# Substitutions in a minibinder against Porphyromonas phosphoglycerate mutase

A protein surface that mixes hydrocarbon side chains, charged groups and exposed backbone asks a binder to bury the nonpolar parts without leaving polar groups stranded away from water. The site considered here, formed by helices and adjoining loops of Porphyromonas phosphoglycerate mutase, poses this problem to a 78-residue minibinder. All structures and changes in binding described below are computed, not measured.

Target sequence: MSLYLVRHTPVALPKGICYGWLEVPLSEEYPRYAQQIIAELREIRLDKIYSSPSLRCVVLAEAIALTKGLTIRQDERLRELNFGAWEGLTWQEVYEQEAGRAWFADYWHAKTADGESHDDLLARVADFEAERDSSAQTLLVTHAGVIRAYRILLGKLSPSDAMAQEVNFGEIYQYE

Starting binder sequence: SEKERLEKEKELMLKLAKVIAREFKDRHGFTKEEVKEKFKRFFRLYVHNGGSEISDPWKFLKKLEDGLDKYVDELYAQ

This is the structural model for those sequences.
């Protein structure tokens, strides 16, 4: 059965702010994006909806679940990359740190400041994919990092190619 | 202004709620009361936990709930 993924809707932070596990409020454009996503999903039968526990995902997942007559299940493995001490900084502020420059030079393997590497994220997403019921038509409401992980796991892209492709807010991706 | 932003946000949230309420009626067969209850829970989630910055969340929530109640009553009266 098909797996669908959707990135949460825009947030009310300036462009260029680092956030992963940090809770950030939704943009006032949330209702417009949610309505578009619901319209795109209208004719797609879903058996299960999982969400990242991040509130920006939960609010979207709940709206979709309402239209489907479903309840959501939250799973910690669907969270964005944990940026640790960099959460809330601009990327320029991160780059001004020696550890930030080191991370940009080894983007995939280096850990963030007291957070995760992309290897860590890929591992937890792979674990979720191995445990989910593949016979259930499923929607994941999640983040760009998790969608990129699926490009590697199911899309068979290299890490470099997976990172190079855009992940737009509210865009729906499908596998199988 | 904040007032204009919140009024526009309210209008958009009610538009979204109307789309969802039609799906409940047309595709899932929920009762009027079930629809109202589920939406009030969703609005509280949005207003208090995940939505944009709102200076008077209880007033904003009441406007959403009143607008929804009116629409759902009309929808189920057809």
């Amino acid at each position: 059965m098909s797996l669908y993924l959707v990135r949460h809707t825009p947030v009310a932070l300036p462009k260029g702010i680092c956030y992963g596990w940090l809770e950030v409020p939704l943009s006032e454009e949330y209702p417009r994006y949610a309505q578009q996503i619901i319209a795109e999903l209208r004719e797609i039968r879903l058996d299960k909806i999982y969400s990242s526990p991040s509130l920006r995902c939960v609010v979207l997942a709940e709206a979709i679940a309402l239209t489907k007559g479903l309840t959501i299940r939250q799973d910690e493995r669907l969270r964005e990359l944990n940026f640790g001490a960099w959460e809330g900084l601009t990327w320029q502020e991160v780059y001004e740190q020696e550890a930030g420059r080191a991370w940009f030079a080894d983007y995939w393997h280096a850990k963030t400041a007291d957070g995760e590497s992309h290897d860590d994220l890929l591992a937890r997403v792979a674990d979720f994919e191995a445990e989910r019921d593949s016979s259930a038509q499923t929607l994941l409401v999640t983040h760009a990092g998790v969608i990129r992980a699926y490009r590697i796991l199911l899309g068979k892209l290299s890490p470099s190619d997976a990172m190079a492709q855009e992940v737009n807010f509210g865009e729906i991706y499908q596998y199988e | 202004s904040e007032k204009e932003r919140l009024e526009k946000e309210k209008e958009l949230m009610l538009k979204l709620a109307k789309v969802i309420a039609r799906e409940f009626k047309d595709r899932h067969g929920f009762t009027k009361e079930e629809v109202k209850e589920k939406f009030k829970r969703f609005f509280r989630l949005y207003v208090h936990n995940g939505g944009s910055e709102i200076s008077d969340p209880w007033k904003f929530l009441k406007k959403l709930e009143d607008g929804l109640d009116k629409y759902v009553d009309e929808l189920y009266a057809q």

Each design makes a substitution in the current lead, the best binder so far, and is compared with it. The starting binder is the first lead.

## Leu16Val

Leu16, in the binder's first helix, rests against target Pro31, Ala34 and Gln35. Following Leu16Val, predicted binding to the target is greatly reduced. The variant cannot be placed reliably on the target. Valine is shorter than leucine and less suited to a helix, so it probably fills this spot poorly.

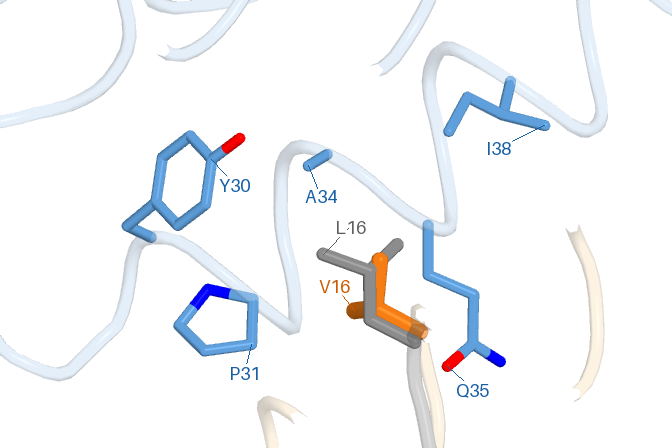
Leu16Val, with the old side chain in gray, the new one in orange, and target Tyr30, Pro31, Ala34, Gln35 and Ile38 in blue. Each close-up shows one of several predicted models, with close polar atoms joined by dashes; the text goes by what most predictions agree on, which may be fewer bonds.

## Glu23Leu

Further along the first helix, binder Glu23 touches target Arg42 and Thr67 and forms a salt bridge with the arginine. All told, the Glu23Leu variant is predicted to bind much more weakly. No dependable bound arrangement emerges. Leucine cannot pair with a positive charge, making loss of the salt bridge a likely cause.

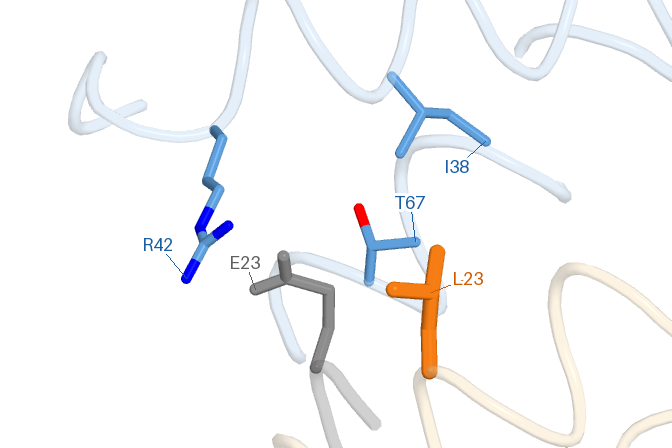
Glu23Leu beside target Ile38, Arg42 and Thr67.

## Gly51Lys

Gly51, in the loop after the binder's second helix, only grazes target Pro25 and Leu26. With Gly51Lys on the binder, computed affinity roughly matches that of the current lead, which is retained. The lysine finds no lasting partner, and the binder shifts: its Leu12 gains target Leu26 and Glu28, while its Met13 leaves target Tyr30 and Pro31. Such gains and losses may cancel.

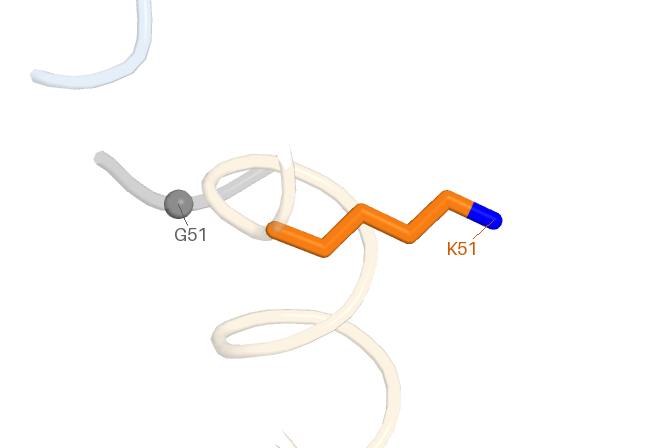
Gly51Lys, with no target residue near enough to be drawn.

## Gly50Asn

Binder Gly50 ends the second helix, where its backbone hydrogen-bonds to that of target Leu26. Following Gly50Asn, modelled binding is sharply reduced. The binder's placement becomes uncertain, so contacts cannot explain the result. The shape and polarity of the amide may be a poor match for the surface around this leucine.

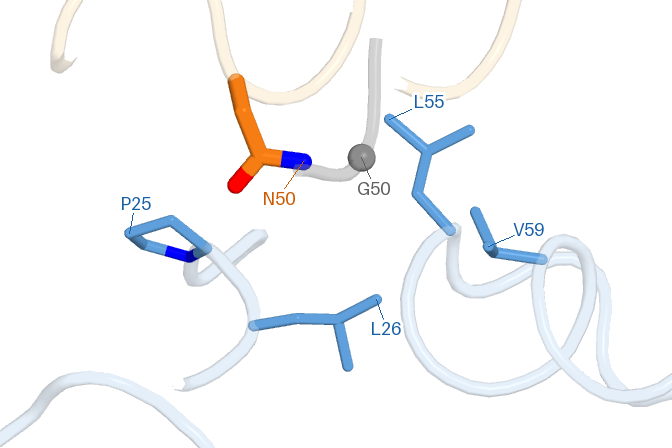
Gly50Asn with target Pro25, Leu26, Leu55 and Val59.

## Val19Ile

Val19, in the binder's first helix, lies against target Gln35. All told, the Val19Ile variant is expected to bind about as well as the current lead, and it is not carried forward. Isoleucine touches the same glutamine, suggesting that its extra carbon buries little additional surface.

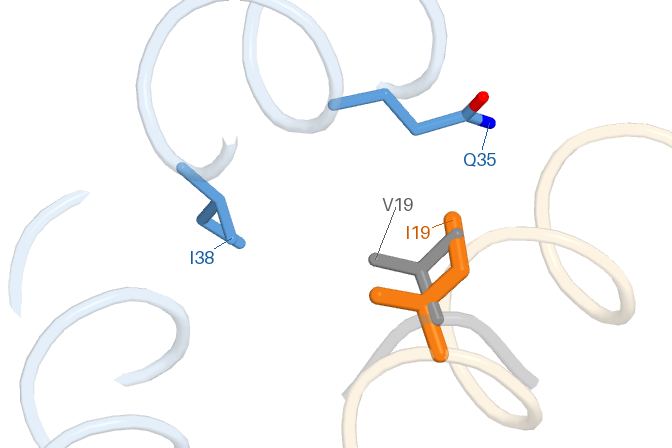
Val19Ile beside target Gln35 and Ile38.

## Ser52Leu

Binder loop residue Ser52 makes only glancing contact with target Leu26. With Ser52Leu, predicted affinity falls far below that of the current lead. There is no trustworthy model of the complex to show why. One possibility is that the loop needs a small or polar residue here to keep its shape.

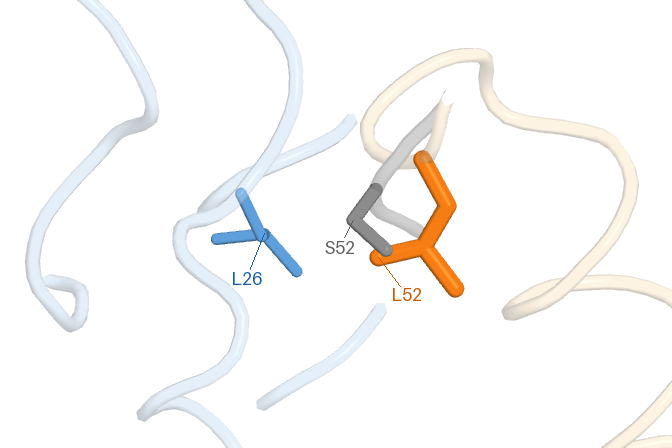
Ser52Leu near target Leu26.

## Gly50Trp

This design puts the largest side chain in place of binder Gly50, the backbone partner of target Leu26. Following Gly50Trp, computed binding is greatly reduced. The variant has no well-defined position on the target. A rigid indole is probably too bulky where the two backbones approach so closely.

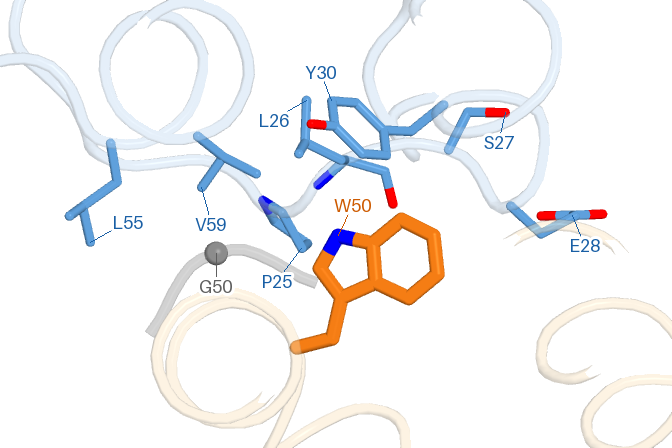
Gly50Trp among target residues including Pro25, Leu26, Tyr30, Leu55 and Val59.

## Gly50Thr

Threonine, small and branched, replaces binder Gly50, which engages target Leu26 through backbone alone. All told, the Gly50Thr variant is predicted to bind much more strongly, and it becomes the current lead.

The threonine nestles against target Leu26. Nearby, binder Asn49 gains a hydrogen bond to the backbone of target Val24 and contact with Pro25, and binder Leu45 reaches target Val58. Binder Glu9 and Phe42 lose target Glu28 and Glu62, respectively. Threonine plausibly adds nonpolar surface in a compact shape that neither asparagine nor tryptophan offers.

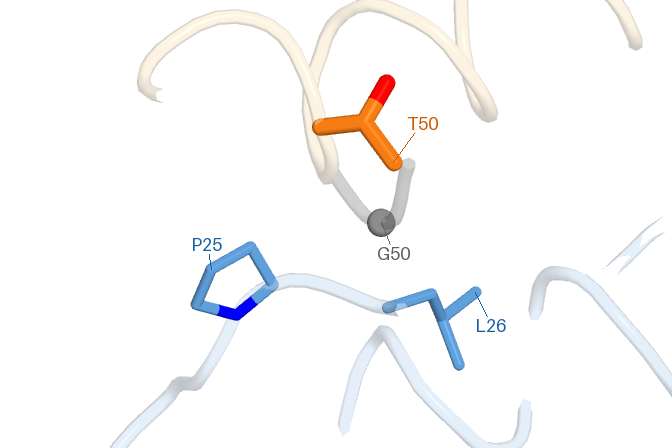
Gly50Thr beside target Pro25 and Leu26.

## Asn49Tyr

In the binder's second helix, Asn49 now hydrogen-bonds to the backbone of target Val24 and Leu26 and touches Pro25, Leu26 and Leu55. With Asn49Tyr, modelled affinity is greatly decreased relative to the current lead. Tyrosine contacts target Leu55 and Val59 and bonds to Leu26 through its backbone, but the Val24 bond and Pro25 contact disappear. Binder Phe42 and Leu45 also lose target Val59 and Val58, respectively, suggesting that the ring crowds neighboring packing.

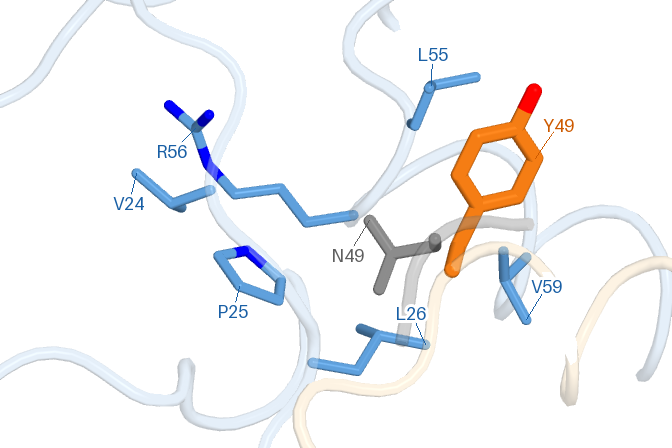
Asn49Tyr with target Val24, Pro25, Leu26, Leu55, Arg56 and Val59.

## Glu23Tyr

In the current lead, binder Glu23 still forms its salt bridge with target Arg42. Following Glu23Tyr, predicted binding is severely reduced. The ring lies against target Arg42 and Thr67 but supplies no countercharge, and the binder's second helix loses contacts with target Val58 and Val59. As with leucine, nonpolar surface appears unable to replace the charge pair.

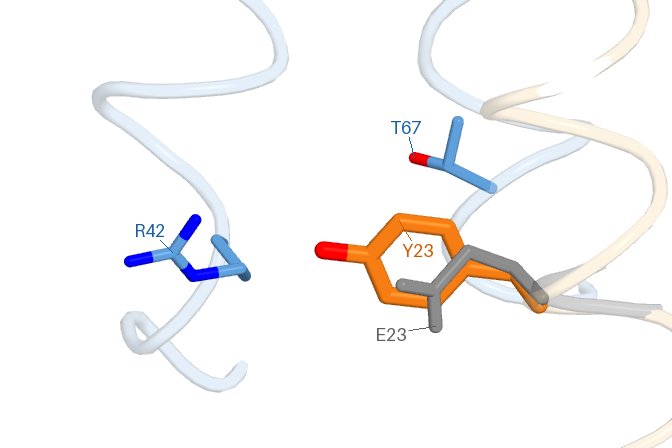
Glu23Tyr beside target Arg42 and Thr67.

## Lys38Ile

Lys38, in the binder's second helix, leans on target Leu66. All told, the Lys38Ile variant is computed to bind far more weakly. Its bound geometry is unresolved, so any explanation is tentative. Lysine's flexible chain may cover the leucine while keeping its charge in water, an arrangement that the shorter, branched isoleucine cannot copy.

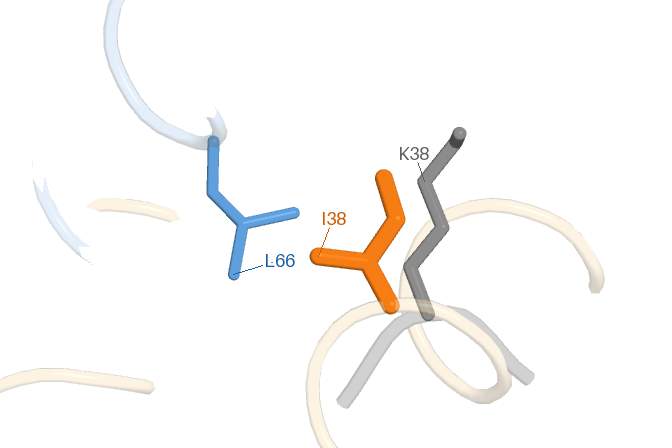
Lys38Ile near target Leu66.

## Leu45Val

Binder Leu45, also in the second helix, spans target Val58, Val59 and Glu62. With Leu45Val, expected affinity is decreased relative to the current lead. Of those partners, the new side chain keeps only Glu62. The binder also shifts, taking its Met13 off target Tyr30 and Pro31. Leucine's extra length seems necessary to reach the target's valines.

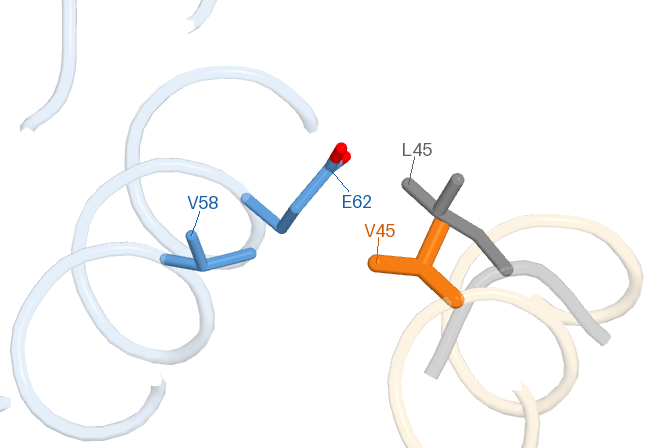
Leu45Val with target Val58 and Glu62.

## Thr50Tyr

Binder Thr50 sits against target Leu26 at the end of the second helix. Following Thr50Tyr, modelled binding is greatly reduced. No convincing complex is obtained. The result agrees with that for tryptophan and suggests that this position has no room for an aromatic ring.

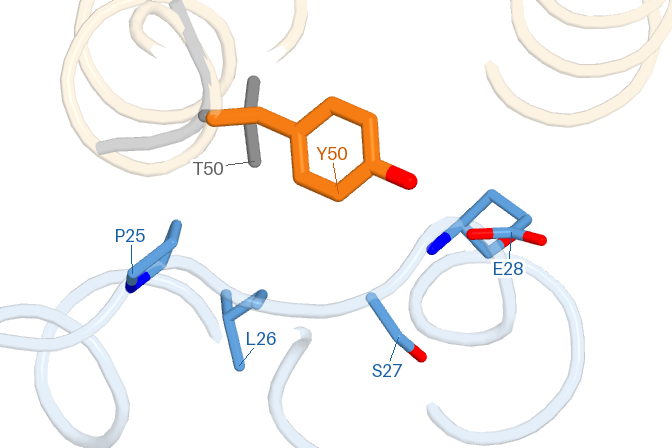
Thr50Tyr beside target Pro25, Leu26, Ser27 and Glu28.

## Gly51Arg

In the current lead, binder loop residue Gly51 has no persistent contact with the target. All told, the Gly51Arg variant is predicted to bind more strongly, making Gly50Thr/Gly51Arg the current lead.

The arginine has no consistent partner in this model either, although binder Glu9 regains target Glu28. The contacts do not clearly explain the gain; a stiffer loop or longer-range attraction to that glutamate might contribute. Lysine was tried here before Gly50Thr was present, so its neutral result could reflect either the side chain or the background.

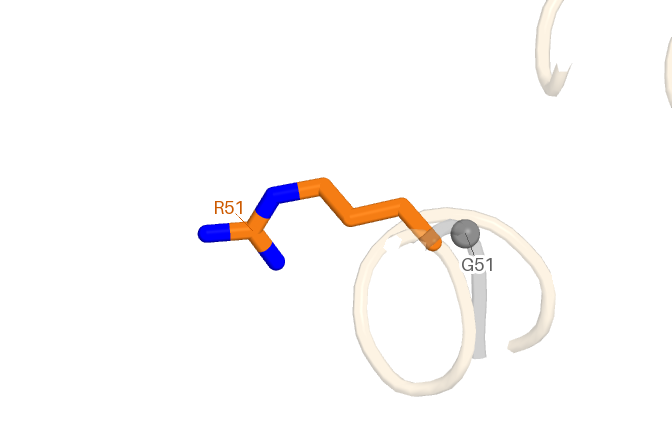
Gly51Arg, with no target residue within drawing distance.

## Phe24Met

Phe24, in the binder's first helix, covers target Leu66. With Phe24Met, computed affinity is increased, and Phe24Met/Gly50Thr/Gly51Arg becomes the current lead.

Methionine keeps the contact with target Leu66. Binder Arg5 gains a salt bridge with target Glu28, and binder Arg27 and Phe30 settle against target Arg42 and Gly69, respectively. Losses include the contact of binder Phe42 with target Leu66 and the hydrogen bond from binder Asn49 to target Val24. A flexible side chain may let the surrounding interface fit better than the rigid ring does.

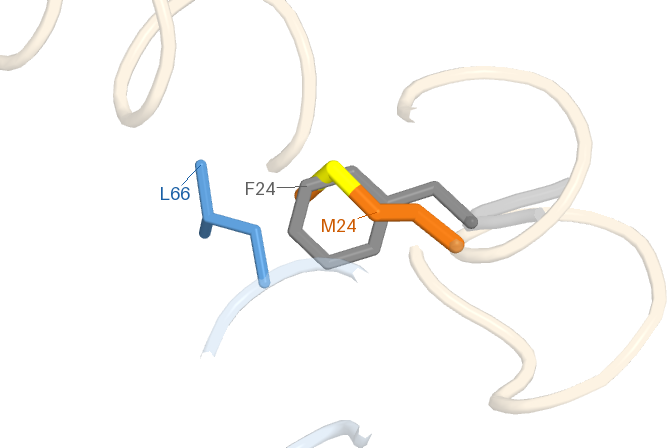
Phe24Met beside target Leu66.

## Arg27Glu

Arg27, in the binder's first helix, forms a salt bridge with target Glu43. It also touches target Arg42 and hydrogen-bonds to its backbone, bringing like charges together. Following Arg27Glu, predicted binding is essentially unaltered, and the current lead stands. Glutamate makes no sustained target contact. Relief of repulsion may offset the interactions lost.

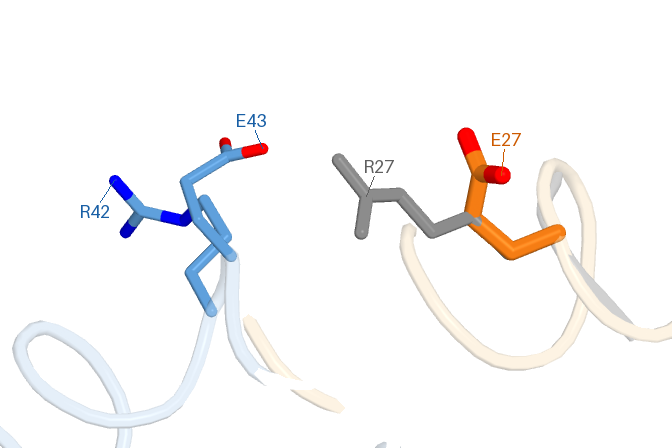
Arg27Glu with target Arg42 and Glu43.

## Phe42Leu

From the second helix, binder Phe42 contacts target Tyr30, Val59, Glu62 and Ala63. All told, the Phe42Leu variant is expected to bind much like the current lead, and it is not adopted. Leucine retains only target Val59 and Ala63, while binder Tyr46 gains target Leu26 and binder Asn49 recovers its bond to target Val24. These adjustments may compensate for the smaller side chain and for losses elsewhere.

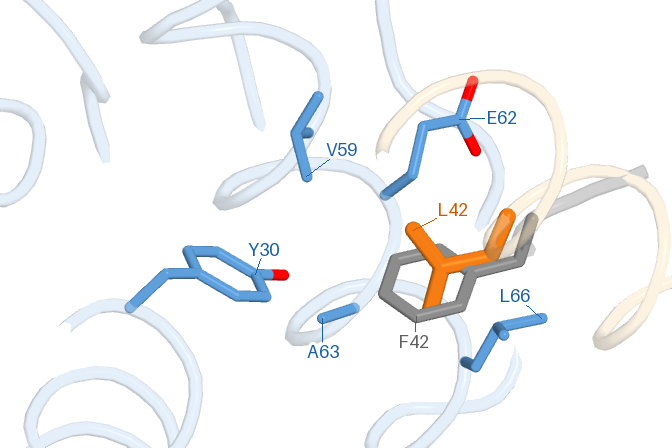
Phe42Leu among target Tyr30, Val59, Glu62, Ala63 and Leu66.

## Phe24Met/Gly50Thr/Gly51Arg

The best design overall carries Phe24Met/Gly50Thr/Gly51Arg. It is predicted to bind far more strongly than the starting binder, and its interface is modelled with confidence.

Final binder sequence: SEKERLEKEKELMLKLAKVIAREMKDRHGFTKEEVKEKFKRFFRLYVHNTRSEISDPWKFLKKLEDGLDKYVDELYAQ

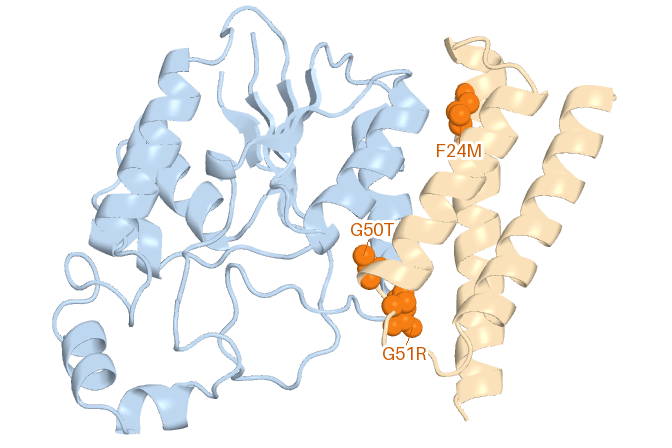
The whole final complex, with the target in pale blue, the binder in pale orange and the Phe24Met/Gly50Thr/Gly51Arg side chains as orange spheres.

The predictions favor a binder that covers the target's helices with nonpolar side chains of adequate reach. Binder Leu16 meets target Pro31 and Ala34, and binder Leu45 meets target Val58 and Val59; shortening either to valine is disfavored. Against target Leu66, methionine is preferred to phenylalanine at binder position 24, and lysine to isoleucine at 38. Binder Met13, Ile20 and Tyr46 also line this surface but are untested.

At one edge, the predictions favor a carboxylate at binder position 23 to pair with target Arg42. At the other, they favor compact threonine at binder position 50, which in the final model bonds to the backbone of target Leu26 and touches Leu26, Leu55 and Val59. Arginine is favored next to it at 51, and in that model it hydrogen-bonds to the backbone of target Leu26 and lies along Ser27 and Glu28.

Binder positions 19, 27 and 42 tolerate the substitutions tried. The predictions argue against trading the charge at 23 for leucine or tyrosine, placing asparagine or an aromatic ring at 50, and replacing the small polar residues at 49 and 52 with bulkier, more hydrophobic ones.